# A nanobody interface on alpha-ribazole phosphatase

The nanobody covers a patch of bacterial alpha-ribazole phosphatase made up of a helix, an adjoining acidic loop and strands near the C-terminus. All structures and binding effects described here are computed, and none has been measured.

Target sequence: MARTLLLVRHACAAGDRRGRFVGRTDLPLSPEGLEQTHKLVPLIRALDPEVCYCSPLARARQTADILLRHLPLPVHIDDDLREIDFGQWECKTFEEVAVEDARAVEQWANFDHRFAFPGGESLGGFLARVRRIAKRLSDDPTSTVLVVTHGGMIRTMICHFLALRPRQYVLFDVAHAACAVIDLFDGRGVLKGLNLVSAEDR

Starting nanobody: QVQLVESGGGLVQAGGSLRLSCVVSGSGIRVIQTGWYRQAPGKQRELVAAITSRGRIDYVDSVKGRFTISKDNAKKTVYLQMNSLKPEDTADYFCNLVYSYGGIQEVWGQGTQVTVSS

Structure prediction before any mutation:
């Protein structure tokens, strides 16, 4: 049974301008993202994961490949680890979407489970797959599980394991190429660290 | 507070041996990894050897077959046995600990100098 989850947000993606929604849009890592990931390697090696679960998106796979190049362990590609599918909001800024539909932005910000991104997924559907992957991670027979995924997924998983309401995802600032650590106890979690990087980079 | 005390450094001729020791003080911690790093003048600090709580051991390629990391849990001590020493092994050697106490933490020793003469 898993006792520790290592939640890594992929490093910075190519062409990702800050403030735009990037969900299913399949961007690779930027040169800066590659460098960020290399700097995280010593911490991940020290934490000694036994298995990796990884989002199928290119930026997550590239992050995992770098982290595990010299740490061979099983890798499971899991579709439930994808970022939120923002649908028609993909590649738009928050400001652009807010002008177009302020009510939709409010529903999203409050994590209204009935809200669905036009052409994308509903928040209720997203929460359901978060619960599915959280269960698979908790049921893994190894003690330390590495998860390489996205900001929205990590914020919501933290809420899930800490028994917080999903809308409280806004409380957690999840940085690129950084690690959150959750110790699991009877299906509940204790957050042991957020945005951890190698000590030399602090 | 957790503290690391290194010992065993010194001057040795090429081909010789040294054994470094690192004593870990502190209670109520969960050790995650203990390791040895080194830093030569003008160079960046590099990993030499590390051992995790599950027993996975890493060595930098340049020391494989010559250096051995081990631990004695009863003495809370981590050792680095350095055989077949070369002048390029000359450096300050630092003990490093990654541990859990409240959160994930890292601490370094003060270092011990190893000098290998030709």

Residues are numbered sequentially along each chain, without an antibody numbering scheme. Every swap is in the nanobody, and each trial is built on and compared with the parent, the best design so far.

At the start, the nanobody's CDR2 loop gathers Thr52, Arg54 and Arg56 around target Asp48, while its Asp58 pairs with target Arg45. CDR1 rests on target Ala46 and Leu47, and Ile104 of CDR3 lies against target Val181 and Leu196.

## The acidic loop and its surroundings

The first trial changes isoleucine 32 to histidine in CDR1, with threonine 52 to valine and aspartate 58 to phenylalanine in CDR2. Predicted affinity is far lower, and no reliable pose emerges. Valine lacks the hydroxyl that bonds to target Asp48, phenylalanine cannot form the salt bridge to target Arg45, and histidine is a more polar neighbor for target Leu47. Any of these may contribute.

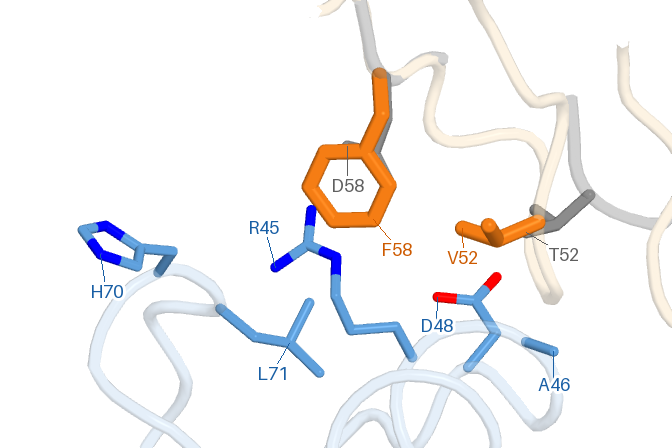
Threonine 52 to valine and aspartate 58 to phenylalanine near target Arg45 and Asp48, with old side chains gray, new ones orange and target residues blue. These views use one predicted model apiece and draw its polar contacts as dashes; the description keeps to bonds found in a majority of the models.

Three CDR2 swaps, threonine 52 to tyrosine, arginine 54 to lysine and arginine 56 to lysine, together give much lower predicted affinity. The binding mode becomes uncertain. In the parent, both arginines form salt bridges with target Asp48, and Arg54 also reaches target Glu50. Lysine keeps the charge but offers fewer hydrogen-bonding directions, and tyrosine may crowd the site.

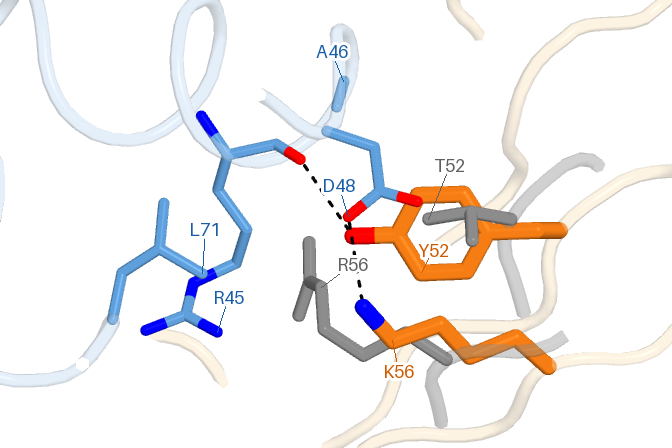
Arginine 56 to lysine and threonine 52 to tyrosine beside target Asp48 and Leu71.

With serine 100 to glutamate in CDR3, predicted affinity is lower. Like the serine, the glutamate only grazes target Lys192, so the opposite charges never pair. Nearby Ile104 loses its packing on target Val181 and its backbone hydrogen bond to Lys192, which may explain the decline.

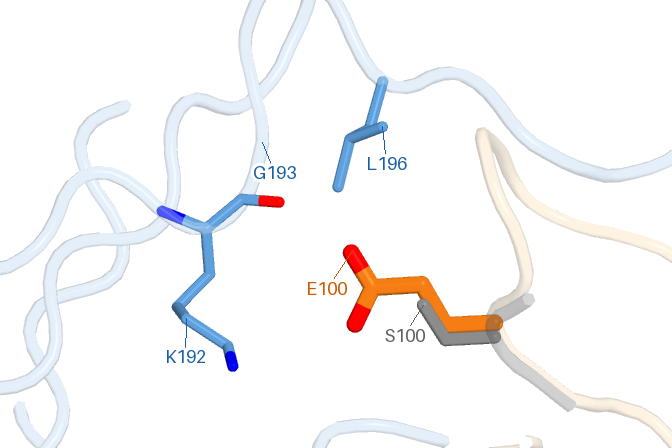
Serine 100 to glutamate near target Lys192 and Leu196.

Changing aspartate 58 to serine alone leaves predicted affinity far lower. Neutral serine cannot keep the salt bridge to target Arg45, and the nanobody finds no convincing placement. That charge pair appears to support the starting arrangement.

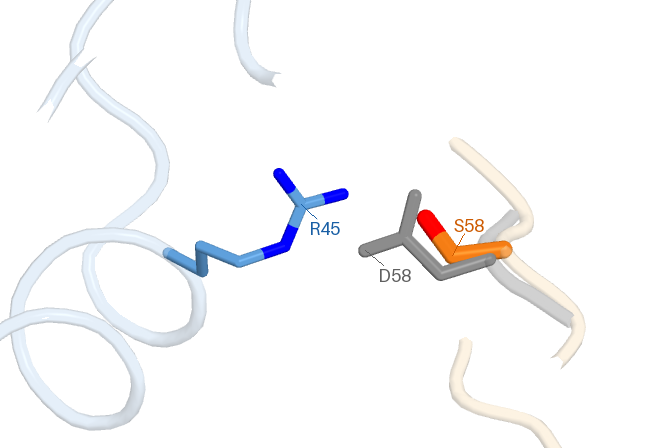
Aspartate 58 to serine beside target Arg45.

The next trial combines arginine 56 to methionine with two CDR3 swaps, serine 100 to threonine and glycine 103 to alanine. Predicted affinity is again much lower, with no dependable pose. Methionine could mimic the arginine's packing on target Leu71, but not its salt bridge to Asp48. The CDR3 positions only skim target Lys192 in the parent, though their share of the loss is unknown.

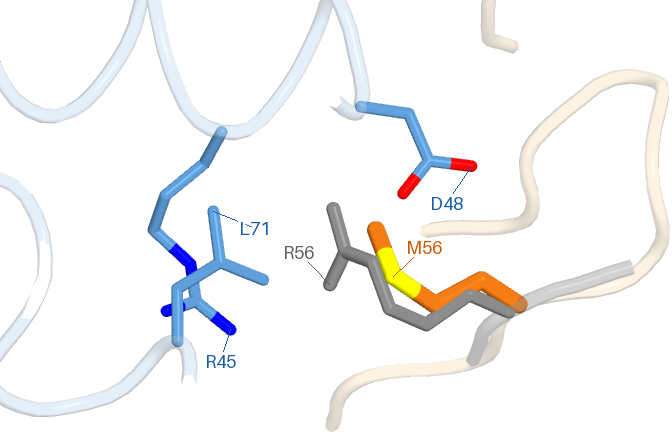
Arginine 56 to methionine near target Arg45, Asp48 and Leu71.

By itself, arginine 56 to serine also gives far lower predicted affinity. No pose is well supported. Serine has neither the charge to pair with target Asp48 nor the length to cover Leu71. Removing a positive charge from beside target Arg45 evidently does not compensate.

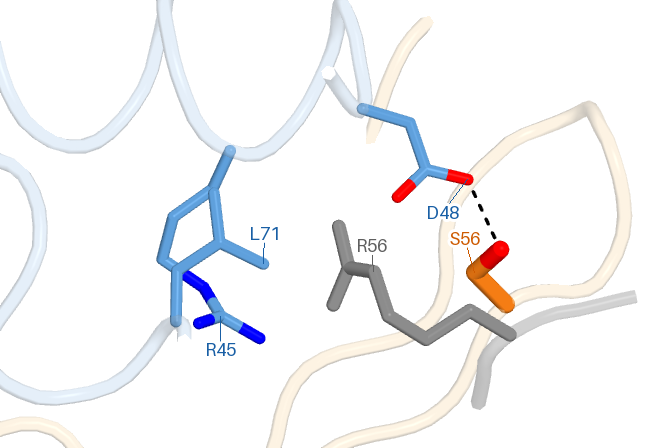
Arginine 56 to serine near target Arg45, Asp48 and Leu71.

## The helix and the C-terminal stretch

One trial spans all three loops, with glutamine 33 to glycine, aspartate 58 to serine and glutamate 106 to glutamine. Predicted affinity is higher, and this design becomes the parent. The pose shifts: Gly33 largely gives up the packing on target Ala46, and Ser58 hydrogen-bonds to target Arg45. Gln106, whose predecessor hardly met the target, bonds to the backbone of target Val197 and packs on Ser198, something an amide able to donate hydrogen bonds is suited to do.

The nanobody's framework residues Tyr37, Gln44 and Leu47 now meet target Pro42, His38 and Arg45, respectively. In exchange, its Arg30 leaves target Asp183, Ile32 loosens from target Leu47, and Arg56 loses a backbone hydrogen bond to target Arg45. No single swap can take the credit, but Ser58, harmful alone, is accommodated in this company.

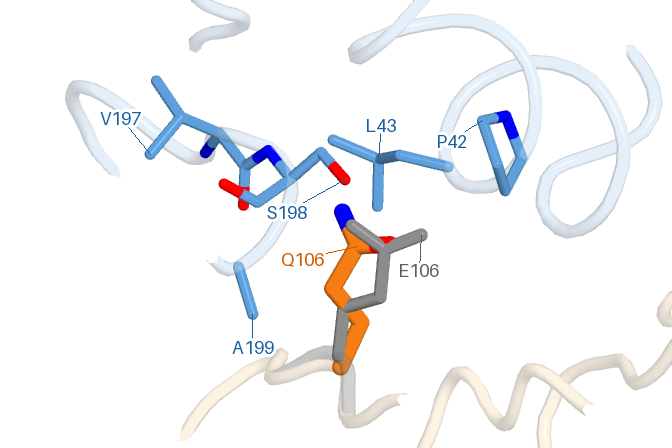
Glutamate 106 to glutamine among target Leu43, Val197, Ser198 and Ala199.

On this parent, serine 53 to threonine, arginine 56 to tyrosine and serine 58 to asparagine make predicted affinity far lower. The model cannot settle on a pose. Tyrosine removes the salt bridge to target Asp48, while the other two larger side chains may disturb the serines' hydrogen bonds to the target's Ala46 backbone and Arg45.

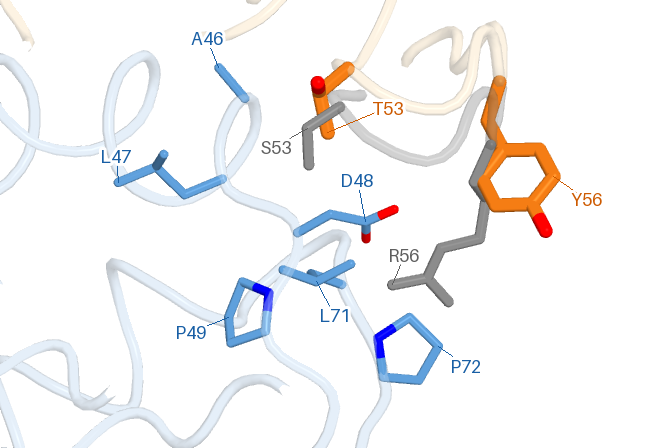
Serine 53 to threonine and arginine 56 to tyrosine near target Ala46, Asp48 and Leu71.

Arginine 56 to isoleucine, with no other swap, yields much lower predicted affinity. The short, branched hydrocarbon makes only glancing contact with target Asp48, suggesting that the salt bridge still matters in the shifted pose.

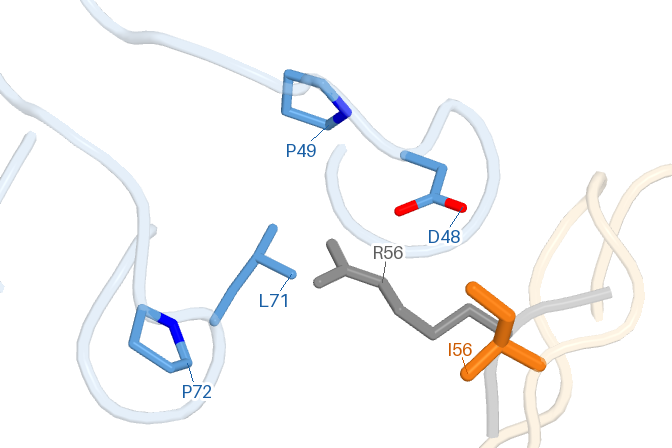
Arginine 56 to isoleucine beside target Asp48, Pro49 and Leu71.

Predicted affinity is higher with isoleucine 32 to tyrosine, which is carried forward. The isoleucine only brushes target Ala46 and Leu47, whereas the larger ring packs on Leu47, plausibly filling a gap left by the shift. The nanobody's Arg56 gains packing on target Leu71 and a hydrogen bond to the Pro49 backbone, although its Ser53 loses the bonds to target Ala46.

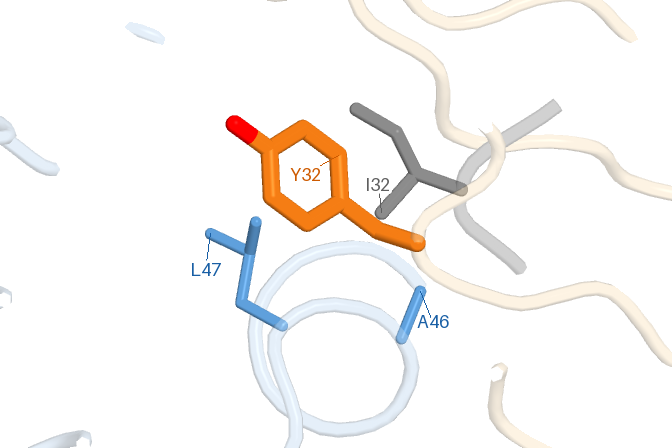
Isoleucine 32 to tyrosine next to target Ala46 and Leu47.

## The strand surface around target Lys192

Combining tyrosine 32 to histidine, arginine 56 to lysine and isoleucine 104 to asparagine gives far lower predicted affinity. No trustworthy pose results. Histidine offers target Leu47 a smaller ring, lysine alters the contact with target Asp48, and asparagine puts a polar group against nonpolar target Val181 and Leu196. Their effects cannot be separated.

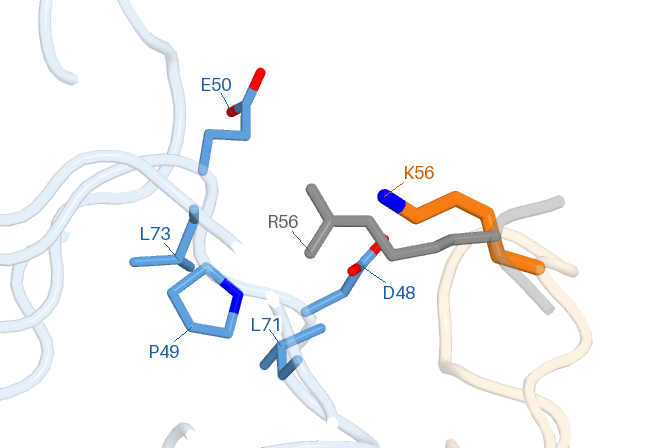
Arginine 56 to lysine near target Asp48, Pro49 and Leu71.

With arginine 30 to isoleucine in CDR1, plus serine 100 to glutamate and glutamine 105 to arginine in CDR3, predicted affinity is higher. All three pass into the new parent. Positions 30 and 105 have no lasting target contact before or after, but Glu100 now forms a salt bridge with target Lys192. The nanobody's Ile104 also packs on that lysine, and its Gln44 on target Glu35. The salt bridge is the likeliest contributor, though it is not tested alone. Glutamate fails to make it in the starting design, so its value seems to depend on the pose and neighboring residues.

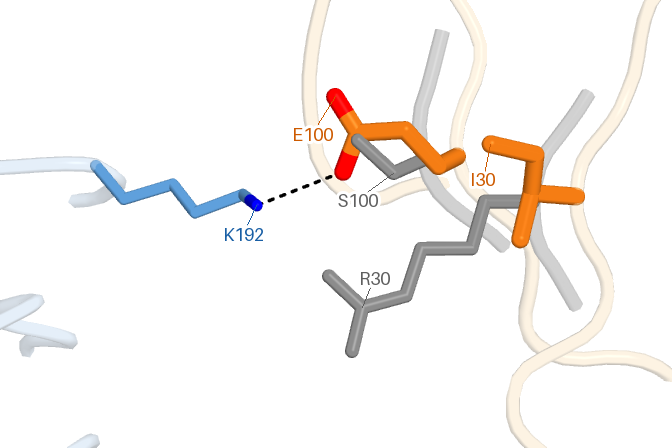
Serine 100 to glutamate and arginine 30 to isoleucine, with target Lys192 drawn.

## Both flanks of the interface

Threonine 52 to isoleucine, arginine 56 to isoleucine and glutamate 100 to aspartate result in much lower predicted affinity. The nanobody adopts a different pose, with Ile52 on target Pro28 and Gln62, and Ile56 on target Ala58 and Arg61. Asp100 has no stable partner. Losing two polar contacts to target Asp48 while shortening the acid that reaches Lys192 probably loosens both flanks.

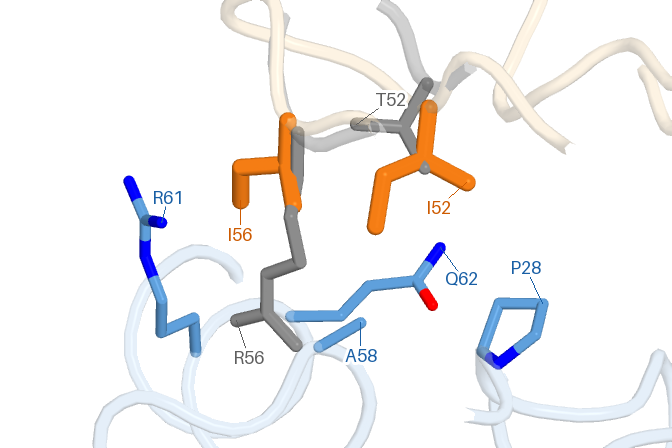
Arginine 56 to isoleucine and threonine 52 to isoleucine near target Pro28, Ala58, Arg61 and Gln62.

Predicted affinity is also far lower for arginine 56 to tyrosine, glutamate 100 to tryptophan and glutamine 106 to isoleucine. The new side chains pack on target Leu71, Lys192 and Ser198, respectively, but the salt bridges to Asp48 and Lys192 and the hydrogen bonds to Val197 and Ser198 disappear. The nanobody's Ile104 also leaves target Lys192, and its Trp108 leaves target Glu200. Packing appears a poor substitute for these polar contacts.

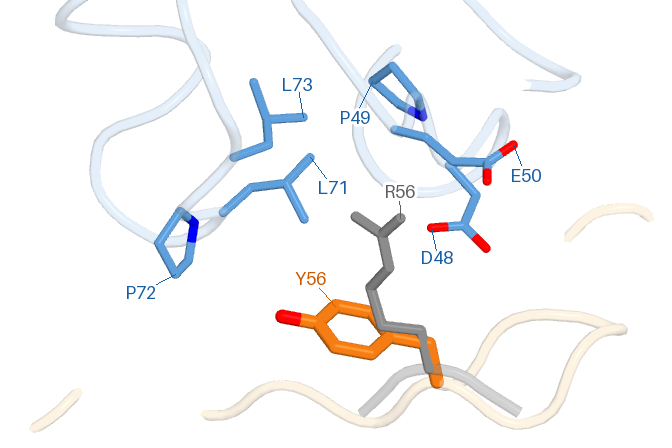
Arginine 56 to tyrosine near target Asp48, Pro49 and Leu71.

Three small swaps, glycine 33 to alanine, serine 58 to alanine and isoleucine 104 to valine, bring much lower predicted affinity. The pose is left unresolved. Valine has one carbon fewer to lay on target Val181, Lys192 and Leu196, while the other two positions make only faint contacts in the parent. These contacts do not readily explain so large a loss.

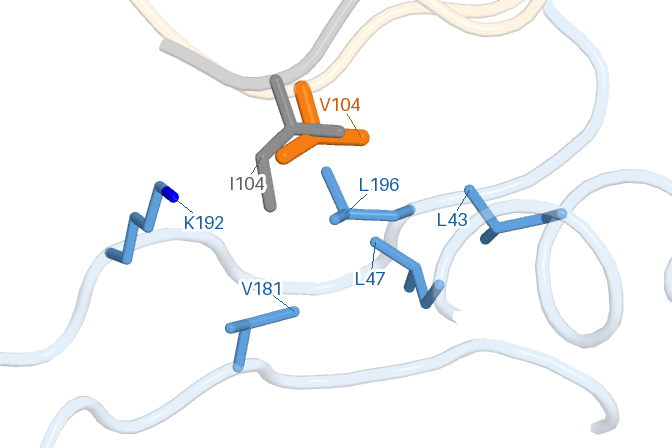
Isoleucine 104 to valine among target Val181, Lys192 and Leu196.

Threonine 52 to glycine, arginine 56 to tyrosine and tyrosine 59 to aspartate, all in CDR2, leave predicted affinity about the same, and the parent is retained. The side-chain bonds from positions 52 and 56 to target Asp48 go, as do Arg54's salt bridge to target Glu50 and Trp108's packing on target Glu200. Position 59 stays marginal, near target His70. However, Tyr56 makes a backbone-mediated hydrogen bond to target Arg45, and Ser53 gains hydrogen bonds to target Ala46, Leu47 and Asp48. Glycine may let the loop settle into this alternative network, which would explain why Tyr56 is tolerated only here.

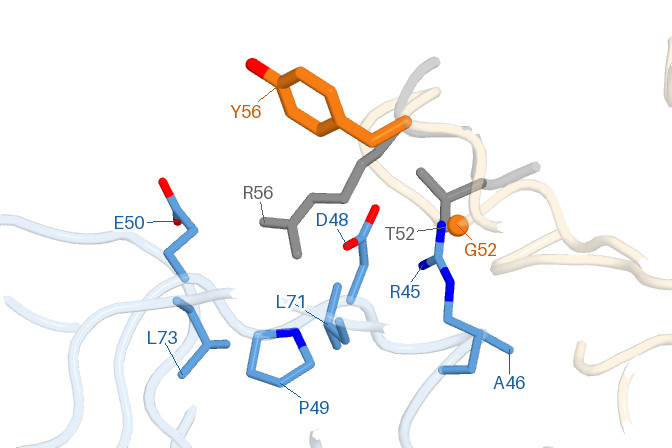
Arginine 56 to tyrosine and threonine 52 to glycine along target Arg45 to Glu50.

Arginine 56 to lysine alone gives lower predicted affinity. Lysine still packs on target Leu71 but loses the salt bridge to Asp48 and the hydrogen bond to the Pro49 backbone. The nanobody's Ile104 and Trp108 also slip from target Lys192 and Glu200. Arginine's broad guanidinium group seems to matter beyond its charge.

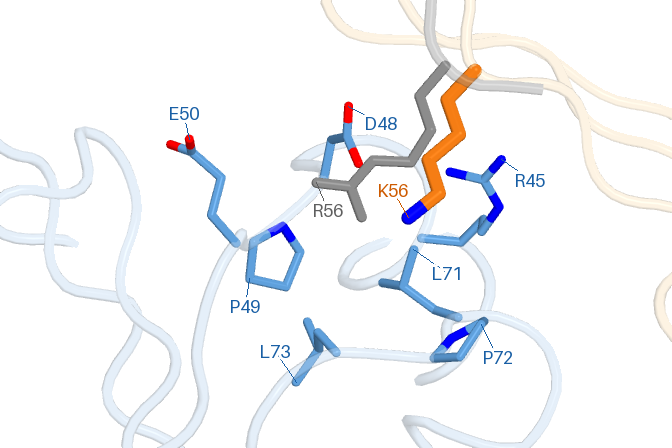
Arginine 56 to lysine beside target Asp48, Pro49 and Leu71.

## What the target wants from a binder

The best design is the parent formed when Ile30, Glu100 and Arg105 join Tyr32, Gly33, Ser58 and Gln106. Its predicted affinity is far higher than that of the start, and its interface is modelled with confidence.

Final nanobody: QVQLVESGGGLVQAGGSLRLSCVVSGSGIIVYGTGWYRQAPGKQRELVAAITSRGRISYVDSVKGRFTISKDNAKKTVYLQMNSLKPEDTADYFCNLVYEYGGIRQVWGQGTQVTVSS

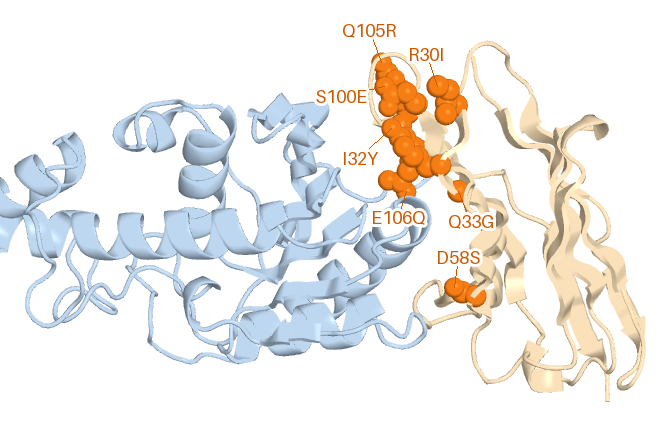
The final complex, with the target pale blue, the nanobody pale orange and side chains that differ from the start as orange spheres.

At the target's acidic loop, the predictions favor a hydroxyl at nanobody position 52 and arginines at 54 and 56, all engaging target Asp48. On the opposite flank, they favor a glutamate at 100 that can reach target Lys192, isoleucine at 104 over target Val181 and Leu196, and glutamine at 106 for hydrogen bonds to target Val197 and Ser198. Between them, tyrosine suits position 32, packing on target Leu47 and, in the final model, bonding to Lys192. The nanobody's Tyr37, Val98 and Trp108 cover target Pro42, Leu43 and Ala46 along the helix, although these positions are never varied.

The predictions argue against replacing Arg56, even with lysine, unless the surrounding loop supplies other hydrogen bonds. They also disfavor trading several polar contacts for hydrophobic bulk, or assuming that a swap at position 58 or 100 will behave alike in every parent.